# Reading an Antibody Interface Through Single Changes: An ArsR/SmtB Family Transcription Factor

An exposed arginine gives this site its character. It sits in a loop just after a helix, with a glutamate before it and a proline after it, so opposite charges stand side by side on the target's surface. An antibody that lands here has to answer both.

The target is an ArsR/SmtB family transcription factor from Marinitoga; the sequence shown may be one domain of it. The binder is an antibody Fv, with a heavy chain (HC) and a light chain (LC). Everything here, structures and outcomes alike, was computed; nothing was measured in an assay.

Target sequence: MKNLLYKWGDIIFEKDVEKLANVFSVLGSPIRIKILSLLLERPYCVNHISKSLNISQPLASQHLKSLKENGFVICERDAQRIRYKISSEEFKEFLNKLISEIKKLEVIK

Starting design: VH: EVQLQQSGAELVKPGASVKLSCTASGFTITNKSMHWVKQRPEQGLEWIGRIFPGSGYKKYDPKFQGKATITADTSSNSAYLQLSSLTSEDTAVYYCSRNDTWSDMAYWGQGTLVTVSA VL: DIQMTQSPSSLSASLGGKVTITCKASQDIYDELAWYQHKPGKGPRLLIHYADKLQPGIPSRFSGSGSGRDYSFSISNLEPEDIATYYCLQYLGGYTFGGGTKLEIK

Folding the sequences together gives this model.
């Protein structure tokens, strides 16, 4: 009976901690947060993202690749055009909630 | 059916303020950028600004900074445009517009005429 | 600040004919260009986005093309309901409408 309690709590918690740490590591970039905030409005191509954030296209592409590899965004190809979008409605909801709750925290500037 | 219903025509005096409304039906505005566009008599279209109601993020064309204030109320499913310190240059039709999934300003309201007259 | 030069400012054409309208951007806009139809008393109608993508429900006689700074819009087989003013819009950085083209049917 005690071994079953360790198996459920310890295993699940350790795996979730690693996943959570990785998620926040990827989201811990001001540029990547700005990209995600822009994509909450609609899908955009890299040139629009670059212009909106006043960053170079190679830099925007680098951050989009990181977001895509970690499952936060997907791209859709239309002939020679590639547009990026938030990967799911669930993640959109998470981002909106996160932004809203962070604004309420006095200890975080 | 997606619709944007704008408030009725306004006749206002110079120096006053006016607040125009745009009420959405067939969708909720929370995750849709809502735009405002101005058209003076026999003139072209001018973008004023937009709001993303979910985050409250706003952006204005520099020409309208200090003139226009865009707000949204998700509980009434409405976007608003307030114009301050009205002059004859503000006499125009004002349109609200909503993005679609892939395009900016895909759906438009019918327009609201604002006439500034002494 | 991206400027848009739309030509011509007005044009007249015959029913069943074809017209072409152009817009030139002050810099490369990477196909972030839309075309709108505007009739008096109504809100503008989105016809084309991303330079050449026809909106759902828009007849195929409307078309767009171009890249970089130079974009074109055409209406073939002109019909009476095509009498309107047409605008391009760049949406890469801010939002800038072209000056408009008033289409008349003679």
């Amino acid at each position: 009976m005690k071994n079953l309690l360790y198996k459920w709590g310890d295993i699940i918690f350790e795996k979730d901690v690693e996943k959570l740490a990785n998620v926040f590591s990827v989201l811990g970039s001001p540029i990547r947060i700005k990209i995600l905030s822009l994509l909450l409005e609609r899908p955009y191509c890299v040139n629009h993202i670059s212009k909106s954030l006043n960053i170079s296209q190679p830099l925007a592409s680098q951050h989009l690749k990181s977001l895509k590899e970690n499952g936060f965004v997907i791209c859709e190809r239309d002939a020679q055009r590639i547009r990026y979008k938030i990967s799911s409605e669930e993640f959109k909801e998470f981002l909106n909630k996160l932004i809203s709750e962070i604004k309420k925290l006095e200890v975080i500037k | 059916e997606v619709q944007l219903q704008q408030s009725g025509a306004e006749l206002v005096k110079p120096g006053a303020s006016v607040k125009l409304s745009c009420t959405a039906s067939g969708f909720t505005i929370t995750n849709k950028s809502m735009h405002w566009v101005k058209q003076r008599p026999e003139q072209g279209l001018e973008w004023i600004g937009r709001i993303f109601p979910g985050s409250g993020y706003k952006k204005y064309d520099p020409k309208f900074q200090g003139k226009a204030t865009i707000t949204a109320d998700t509980s009434s499913n409405s976007a608003y445009l307030q114009l301050s310190s009205l002059t004859s240059e503000d006499t125009a039709v004002y349109y609200c517009s909503r993005n679609d999934t892939w395009s900016d300003m895909a759906y438009w309201g019918q327009g609201t005429l604002v006439t500034v007259s002494a | 600040d991206i400027q848009m030069t739309q030509s011509p400012s007005s044009l007249s054409a015959s029913l069943g004919g074809k017209v072409t309208i152009t817009c030139k951007a002050s810099q490369d806009i990477y196909d972030e260009l839309a075309w709108y139809q505007h009739k008096p008393g109504k809100g503008p109608r989105l016809l084309i986005h991303y330079a050449d993508k026809l909106q759902p429900g828009i007849p195929s006689r409307f078309s767009g093309s171009g890249s970089g700074r130079d974009y074109s819009f055409s209406i073939s087989n002109l019909e009476p309901e095509d009498i309107a003013t047409y605008y391009c819009l760049q949406y890469l950085g801010g939002y800038t409408f072209g000056g408009g083209t008033k289409l008349e049917i003679k």

Residues are numbered sequentially along each chain, not by an antibody scheme.

The arginine is R42 and the glutamate is E41. In the starting model, HC D104 formed a salt bridge with R42, while HC R50 formed one with E41 and HC S33 hydrogen-bonded to it. HC F52 lay against L40 and E41, and HC N31 hydrogen-bonded to N96. On the other side, LC Y30 and L92 contacted N47, LC E32 hydrogen-bonded to H48, and LC D31 paired with R81. This design was the first reference. Each variant below was compared with the reference of its moment, and replaced it only if predicted to bind better.

## 1. LC G93S

LC G93 sits in CDR-L3, where it made only marginal contact with the target's K51. The change to serine added a small polar side chain.

Predicted binding was much reduced, and the reference stayed as it was. The variant gave no reliable placement on the target, so there were no new contacts to read. Glycine has no side chain, and the likeliest inference is that even a small one is poorly accommodated here.

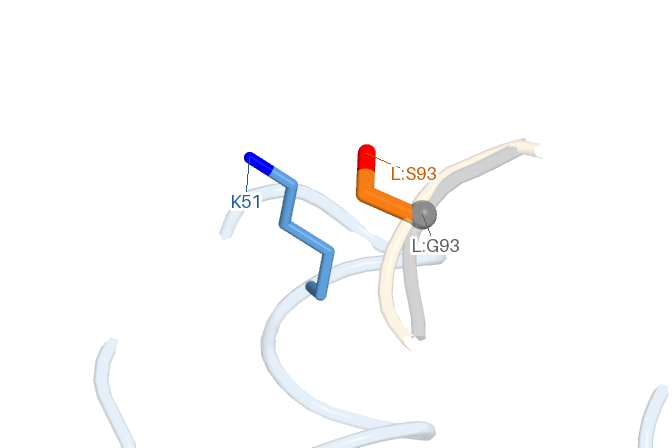
LC G93S, with the old side chain in gray, the new one in orange and the target's K51 in blue; the variant is laid onto the earlier design's pose. Throughout, dashed lines are the polar contacts of just the one model drawn; a bond that most other predictions lack is treated as absent in the text.

## 2. HC F52Y

HC F52, in CDR-H2, lay against the target's L40 and E41. The change to tyrosine kept the aromatic ring and added a hydroxyl group.

This variant was a better predicted binder, and it became the new reference. Y52 kept the contacts with L40 and E41, and added contact with N96, a hydrogen bond to N96 and another to the backbone of L40. Elsewhere, HC S55 now touched I99 and LC Y50 hydrogen-bonded to R42. The hydroxyl probably helped by giving an aromatic residue a way to satisfy polar groups beside the nonpolar L40.

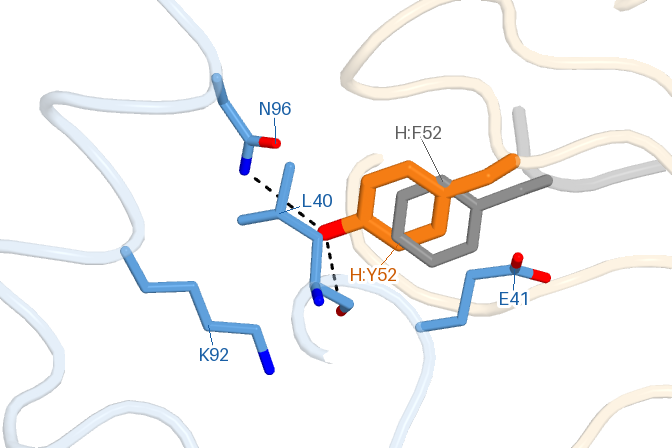
HC F52Y, shown with the target's L40, E41, K92 and N96.

## 3. HC S103T

HC S103 is in CDR-H3, at the edge of contact with the target's R42. Threonine kept the hydroxyl and added a methyl group.

Predicted binding was unchanged, so the reference was kept. T103 had the same slight contact with R42, although LC Y50 lost its hydrogen bond to that arginine. A small, neutral side chain replaced another in a place where little was touched, which probably explains the indifference.

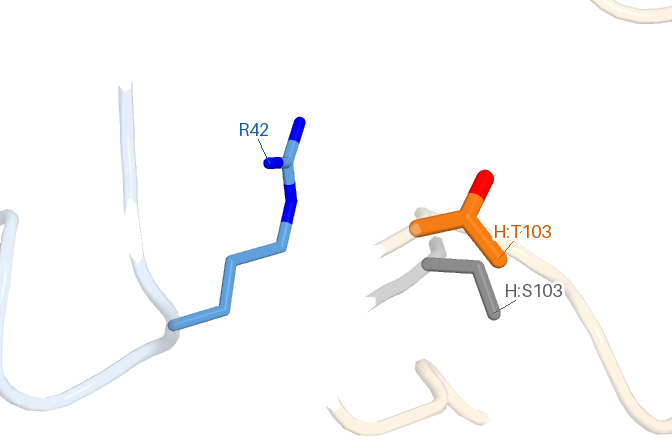
HC S103T, shown with the target's R42.

## 4. HC D104Q

HC D104, next along CDR-H3, touched the target's R42 and formed a salt bridge with it. Glutamine is polar but uncharged, and slightly longer.

The variant was a much poorer predicted binder; D104 remained in the reference. No dependable pose emerged, so its contacts cannot be described. The likely reason is the lost negative charge: glutamine can hydrogen-bond to an arginine but cannot form a salt bridge with it.

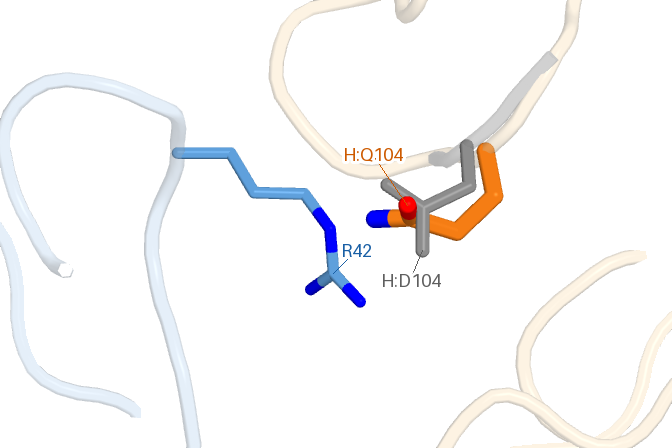
HC D104Q, laid onto the earlier design's pose, shown with the target's R42.

## 5. HC S103E

Here HC S103, with its slight contact to the target's R42, was changed again, this time to glutamate. The new side chain was longer and negatively charged, and a positive charge lay nearby.

Predicted binding fell sharply, and the change was not carried forward. The model did not settle on a trustworthy pose. Threonine had been tolerated at this position, so added size and charge are the natural suspects. One plausible inference is that a second acid beside D104, with the target's E41 also close, brought more repulsion than attraction.

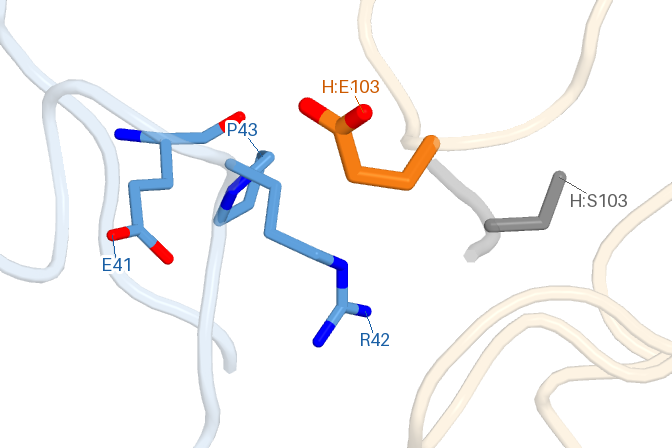
HC S103E, shown with the target's E41, R42 and P43.

## 6. HC N99Y

HC N99, also in CDR-H3, only grazed the target's R42. Tyrosine replaced its compact polar side chain with a large aromatic one.

As a predicted binder the variant was much poorer, and N99 was retained. With no well-defined pose, no new contacts could be assigned. The bulk of the ring is the probable problem, in a loop that also has to present D104 to R42.

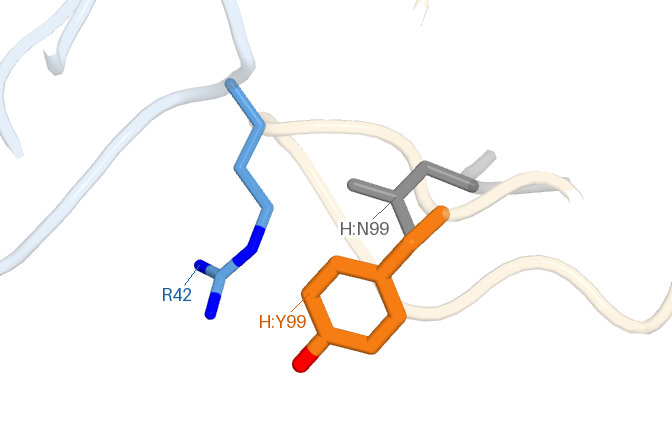
HC N99Y, laid onto the earlier design's pose, shown with the target's R42.

## 7. LC E32P

LC E32, in CDR-L1, touched the target's H48 and hydrogen-bonded to it. Proline is nonpolar, and its ring restricts the backbone.

Predicted binding was much reduced, leaving the reference in place. The binding mode could not be resolved with any certainty. Proline's side chain cannot make the hydrogen bond that glutamate made to H48, which probably contributed; a stiffened loop may have added to the harm.

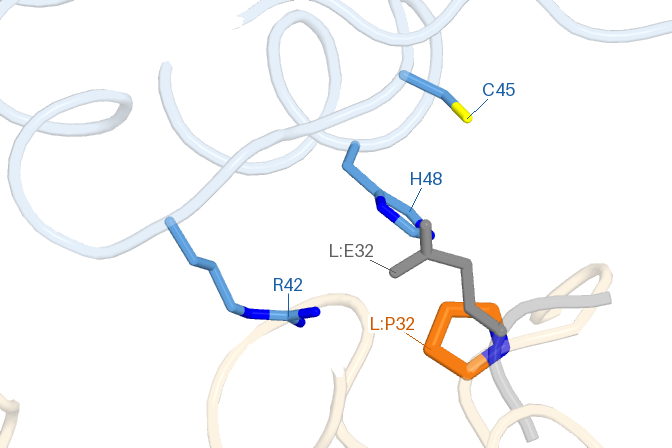
LC E32P, shown with the target's R42, C45 and H48.

## 8. HC Y57G and LC G93D

Two changes came together. HC Y57, in CDR-H2, had slight contact with the target's E41 and K103, and became glycine, losing its whole side chain. LC G93, near K51, became aspartate, whose negative charge could in principle attract that lysine.

The pair made a much poorer predicted binder, and neither change was kept. The computed complex was too uncertain for contacts to be read. Serine at LC 93 had also done badly, which is consistent with a need for glycine there, but this variant does not show how much of the loss belongs to either change.

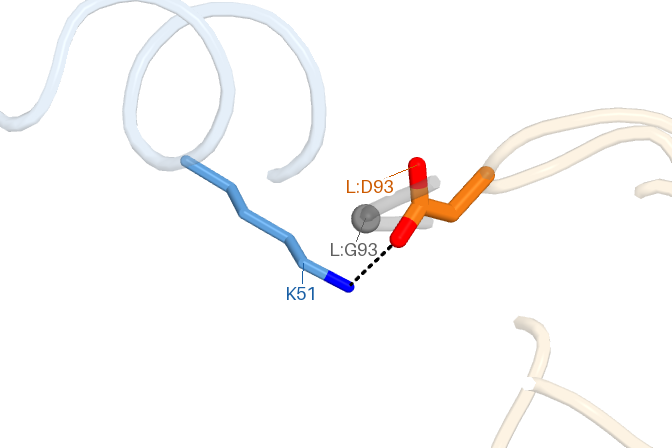
LC G93D, shown with the target's K51.

## 9. HC G56D and HC D104E

Again two changes were made at once. HC G56, in CDR-H2, sat at the margin of the target's K103, and aspartate placed an acid near that lysine. HC D104, the salt-bridge partner of R42, became glutamate, which has the same charge on a longer side chain.

Predicted binding dropped by a large margin, so the reference did not change. Once more, no pose could be relied on. Both changes look reasonable on charge alone, so charge does not explain the result. The extra length at 104 may matter, but the two effects cannot be separated.

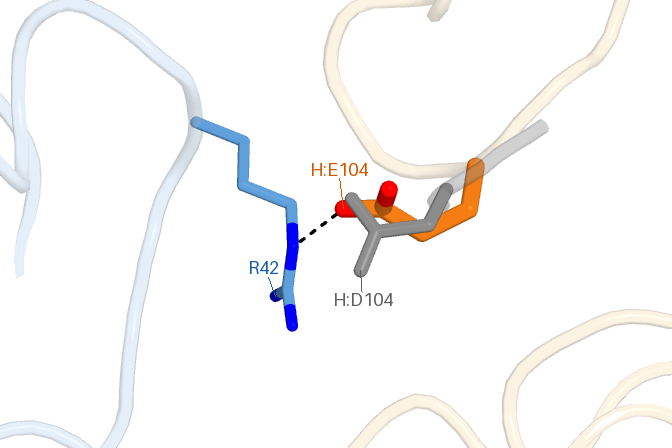
HC D104E, shown with the target's R42.

## 10. HC G56Q

HC G56, with its marginal contact to the target's K103, was now changed alone. Glutamine is much larger than glycine, polar and uncharged.

The outcome was level with the reference: predicted binding was unchanged, and glycine stayed. Q56 was no more engaged with K103 than G56 had been. The position probably lies far enough out to tolerate a polar side chain without gaining from it.

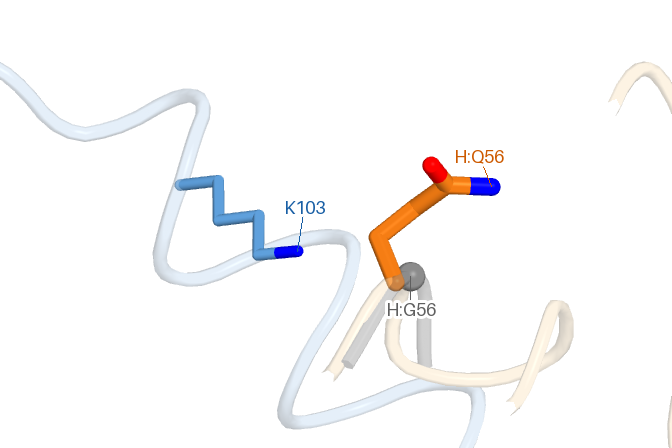
HC G56Q, shown with the target's K103.

## 11. HC S55T

HC S55, in CDR-H2, touched the target's I99, and its backbone hydrogen-bonded to K103. Threonine adds one methyl group.

Predicted binding was improved, and T55 joined Y52 in the new reference. The residue's own listed contacts were the same as before. Elsewhere, LC Y50 gained a hydrogen bond to the backbone of P43, while HC Y52 lost the one to the backbone of L40. The contacts do not fully account for the gain; a little more nonpolar surface beside I99 is a modest, plausible reason.

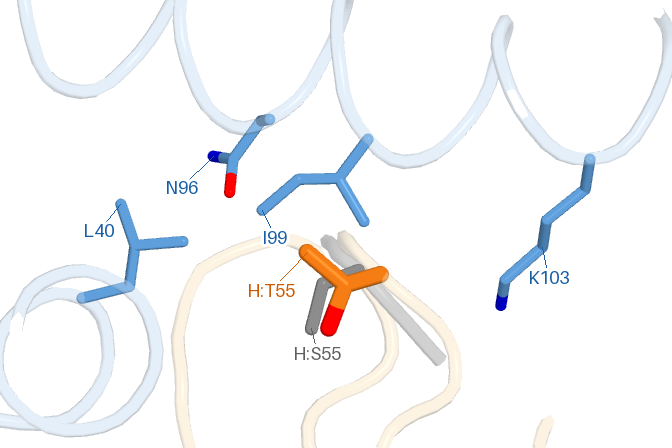
HC S55T, shown with the target's L40, N96, I99 and K103.

## 12. HC S33L and HC G54L

Two leucines were introduced together. HC S33, in CDR-H1, hydrogen-bonded to the target's E41. HC G54, in CDR-H2, lay at the edge of N96 and S100.

The double variant was a much poorer predicted binder and was set aside. It had no pose firm enough to interpret. Leucine cannot hydrogen-bond to E41 through its side chain, and at 54 it would put nonpolar bulk near polar residues. Either could have hurt, and nothing here isolates them.

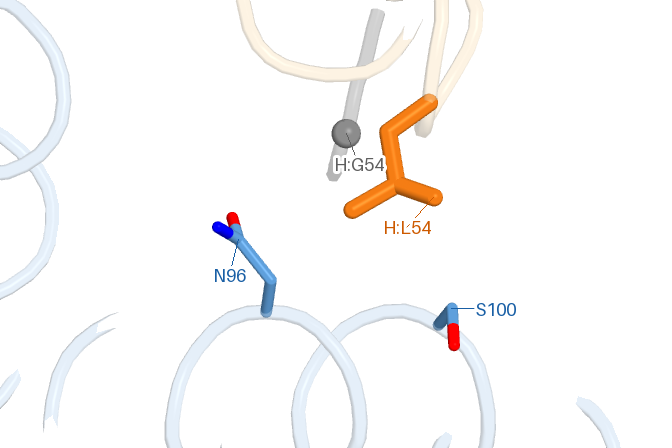
HC G54L, shown with the target's N96 and S100.

## 13. HC N31S

HC N31, in CDR-H1, hydrogen-bonded to the target's N96. Serine is smaller but still polar.

Predicted binding was unchanged, and N31 stayed in the reference. S31 kept only light contact with K92 and N96, without the hydrogen bond, while LC Y30 gained contact with R81. The asparagine's hydrogen bond therefore seems to contribute little by itself, perhaps because Y52 also bonds to N96.

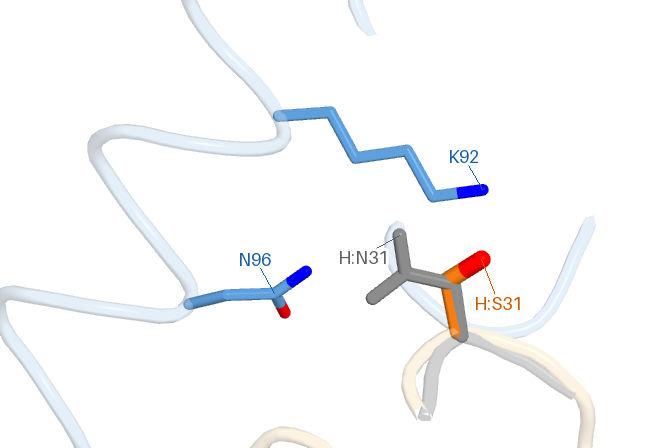
HC N31S, shown with the target's K92 and N96.

## 14. LC Y30I

LC Y30, in CDR-L1, lay against the target's N47. Isoleucine is nonpolar like much of the tyrosine ring, but has neither aromaticity nor a hydroxyl.

This was a much poorer predicted binder, and tyrosine was kept. I30 still touched N47, and HC W102 gained contact with K85. Against that, LC Y50 lost its hydrogen bond to R42 and LC L92 lost its contact with N47. These shifts seem small for so large a drop; the loss of the aromatic, polar side chain is the simplest inference.

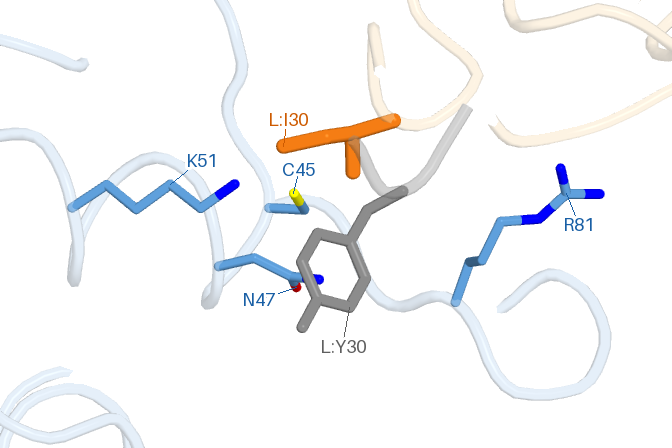
LC Y30I, shown with the target's C45, N47, K51 and R81.

## 15. LC Y50T and LC L92F

The last variant again paired two changes. LC Y50, in CDR-L2, hydrogen-bonded to the target's R42 and to the backbone of P43, and lay against R83; threonine is much smaller. LC L92, in CDR-L3, lay against N47 and H48, with a backbone hydrogen bond to H48; phenylalanine is larger and aromatic.

Together they gave improved predicted binding, and both entered the reference. T50 had only slight contact with D78. F92 kept its predecessor's contacts and added K51. Among other shifts, HC N99 hydrogen-bonded to the backbone of E41 and HC D104 to Y44, while LC Y91 lost its backbone hydrogen bond to H48. The broader contact of F92 may have outweighed what Y50 gave up, but the changes were never separated.

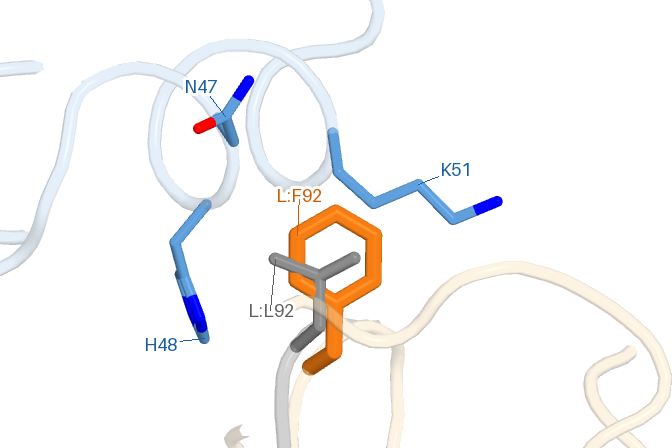
LC L92F, shown with the target's N47, H48 and K51.

## The final design

The last reference was the best design overall, a much better predicted binder than the starting one. It carries HC F52Y, HC S55T, LC Y50T and LC L92F.

Final design: VH: EVQLQQSGAELVKPGASVKLSCTASGFTITNKSMHWVKQRPEQGLEWIGRIYPGTGYKKYDPKFQGKATITADTSSNSAYLQLSSLTSEDTAVYYCSRNDTWSDMAYWGQGTLVTVSA VL: DIQMTQSPSSLSASLGGKVTITCKASQDIYDELAWYQHKPGKGPRLLIHTADKLQPGIPSRFSGSGSGRDYSFSISNLEPEDIATYYCLQYFGGYTFGGGTKLEIK

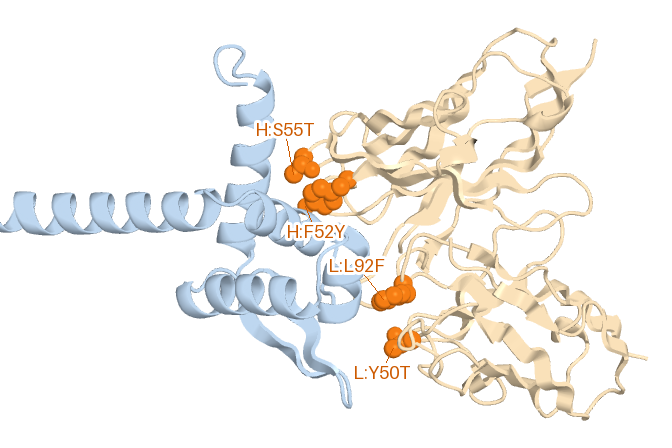
The whole final complex, with the target in pale blue, the binder in pale orange and the side chains that differ from the start as orange spheres.

## What this target wants from a binder

The predictions favor meeting R42 with a short acid. HC D104 fills that role; glutamine did badly there, and glutamate remains unresolved because it was tried only alongside another change. Nearby, HC 103 is best kept small and neutral, since threonine was tolerated and glutamate was not, and HC 99 disfavored a large tyrosine.

At E41, the final model uses HC R50 for a salt bridge and HC S33 for a hydrogen bond. R50 was never varied, and S33 only in a pair, so their importance is inferred from contacts.

Along L40, E41 and N96, an aromatic ring with a hydroxyl is favored: tyrosine at HC 52 outdid phenylalanine in a clean comparison. Threonine at HC 55 suits the surface beside I99 and K103. The neighboring HC 31 and HC 56 look more forgiving of small or polar side chains, though aspartate at 56 was tested only in a failed pair.

On the light-chain side, the predictions favor tyrosine at LC 30 against N47 and glutamate at LC 32 for H48. Phenylalanine at LC 92 reaches N47, H48 and K51, but its benefit is tied to the change at LC 50. LC D31 pairs with R81 and was not tested.

What to avoid follows from the same evidence: a side chain at LC 93, proline at LC 32, and loss of the negative charge facing R42. Leucines at HC 33 and 54 failed as a pair, so caution applies to both without proof against either.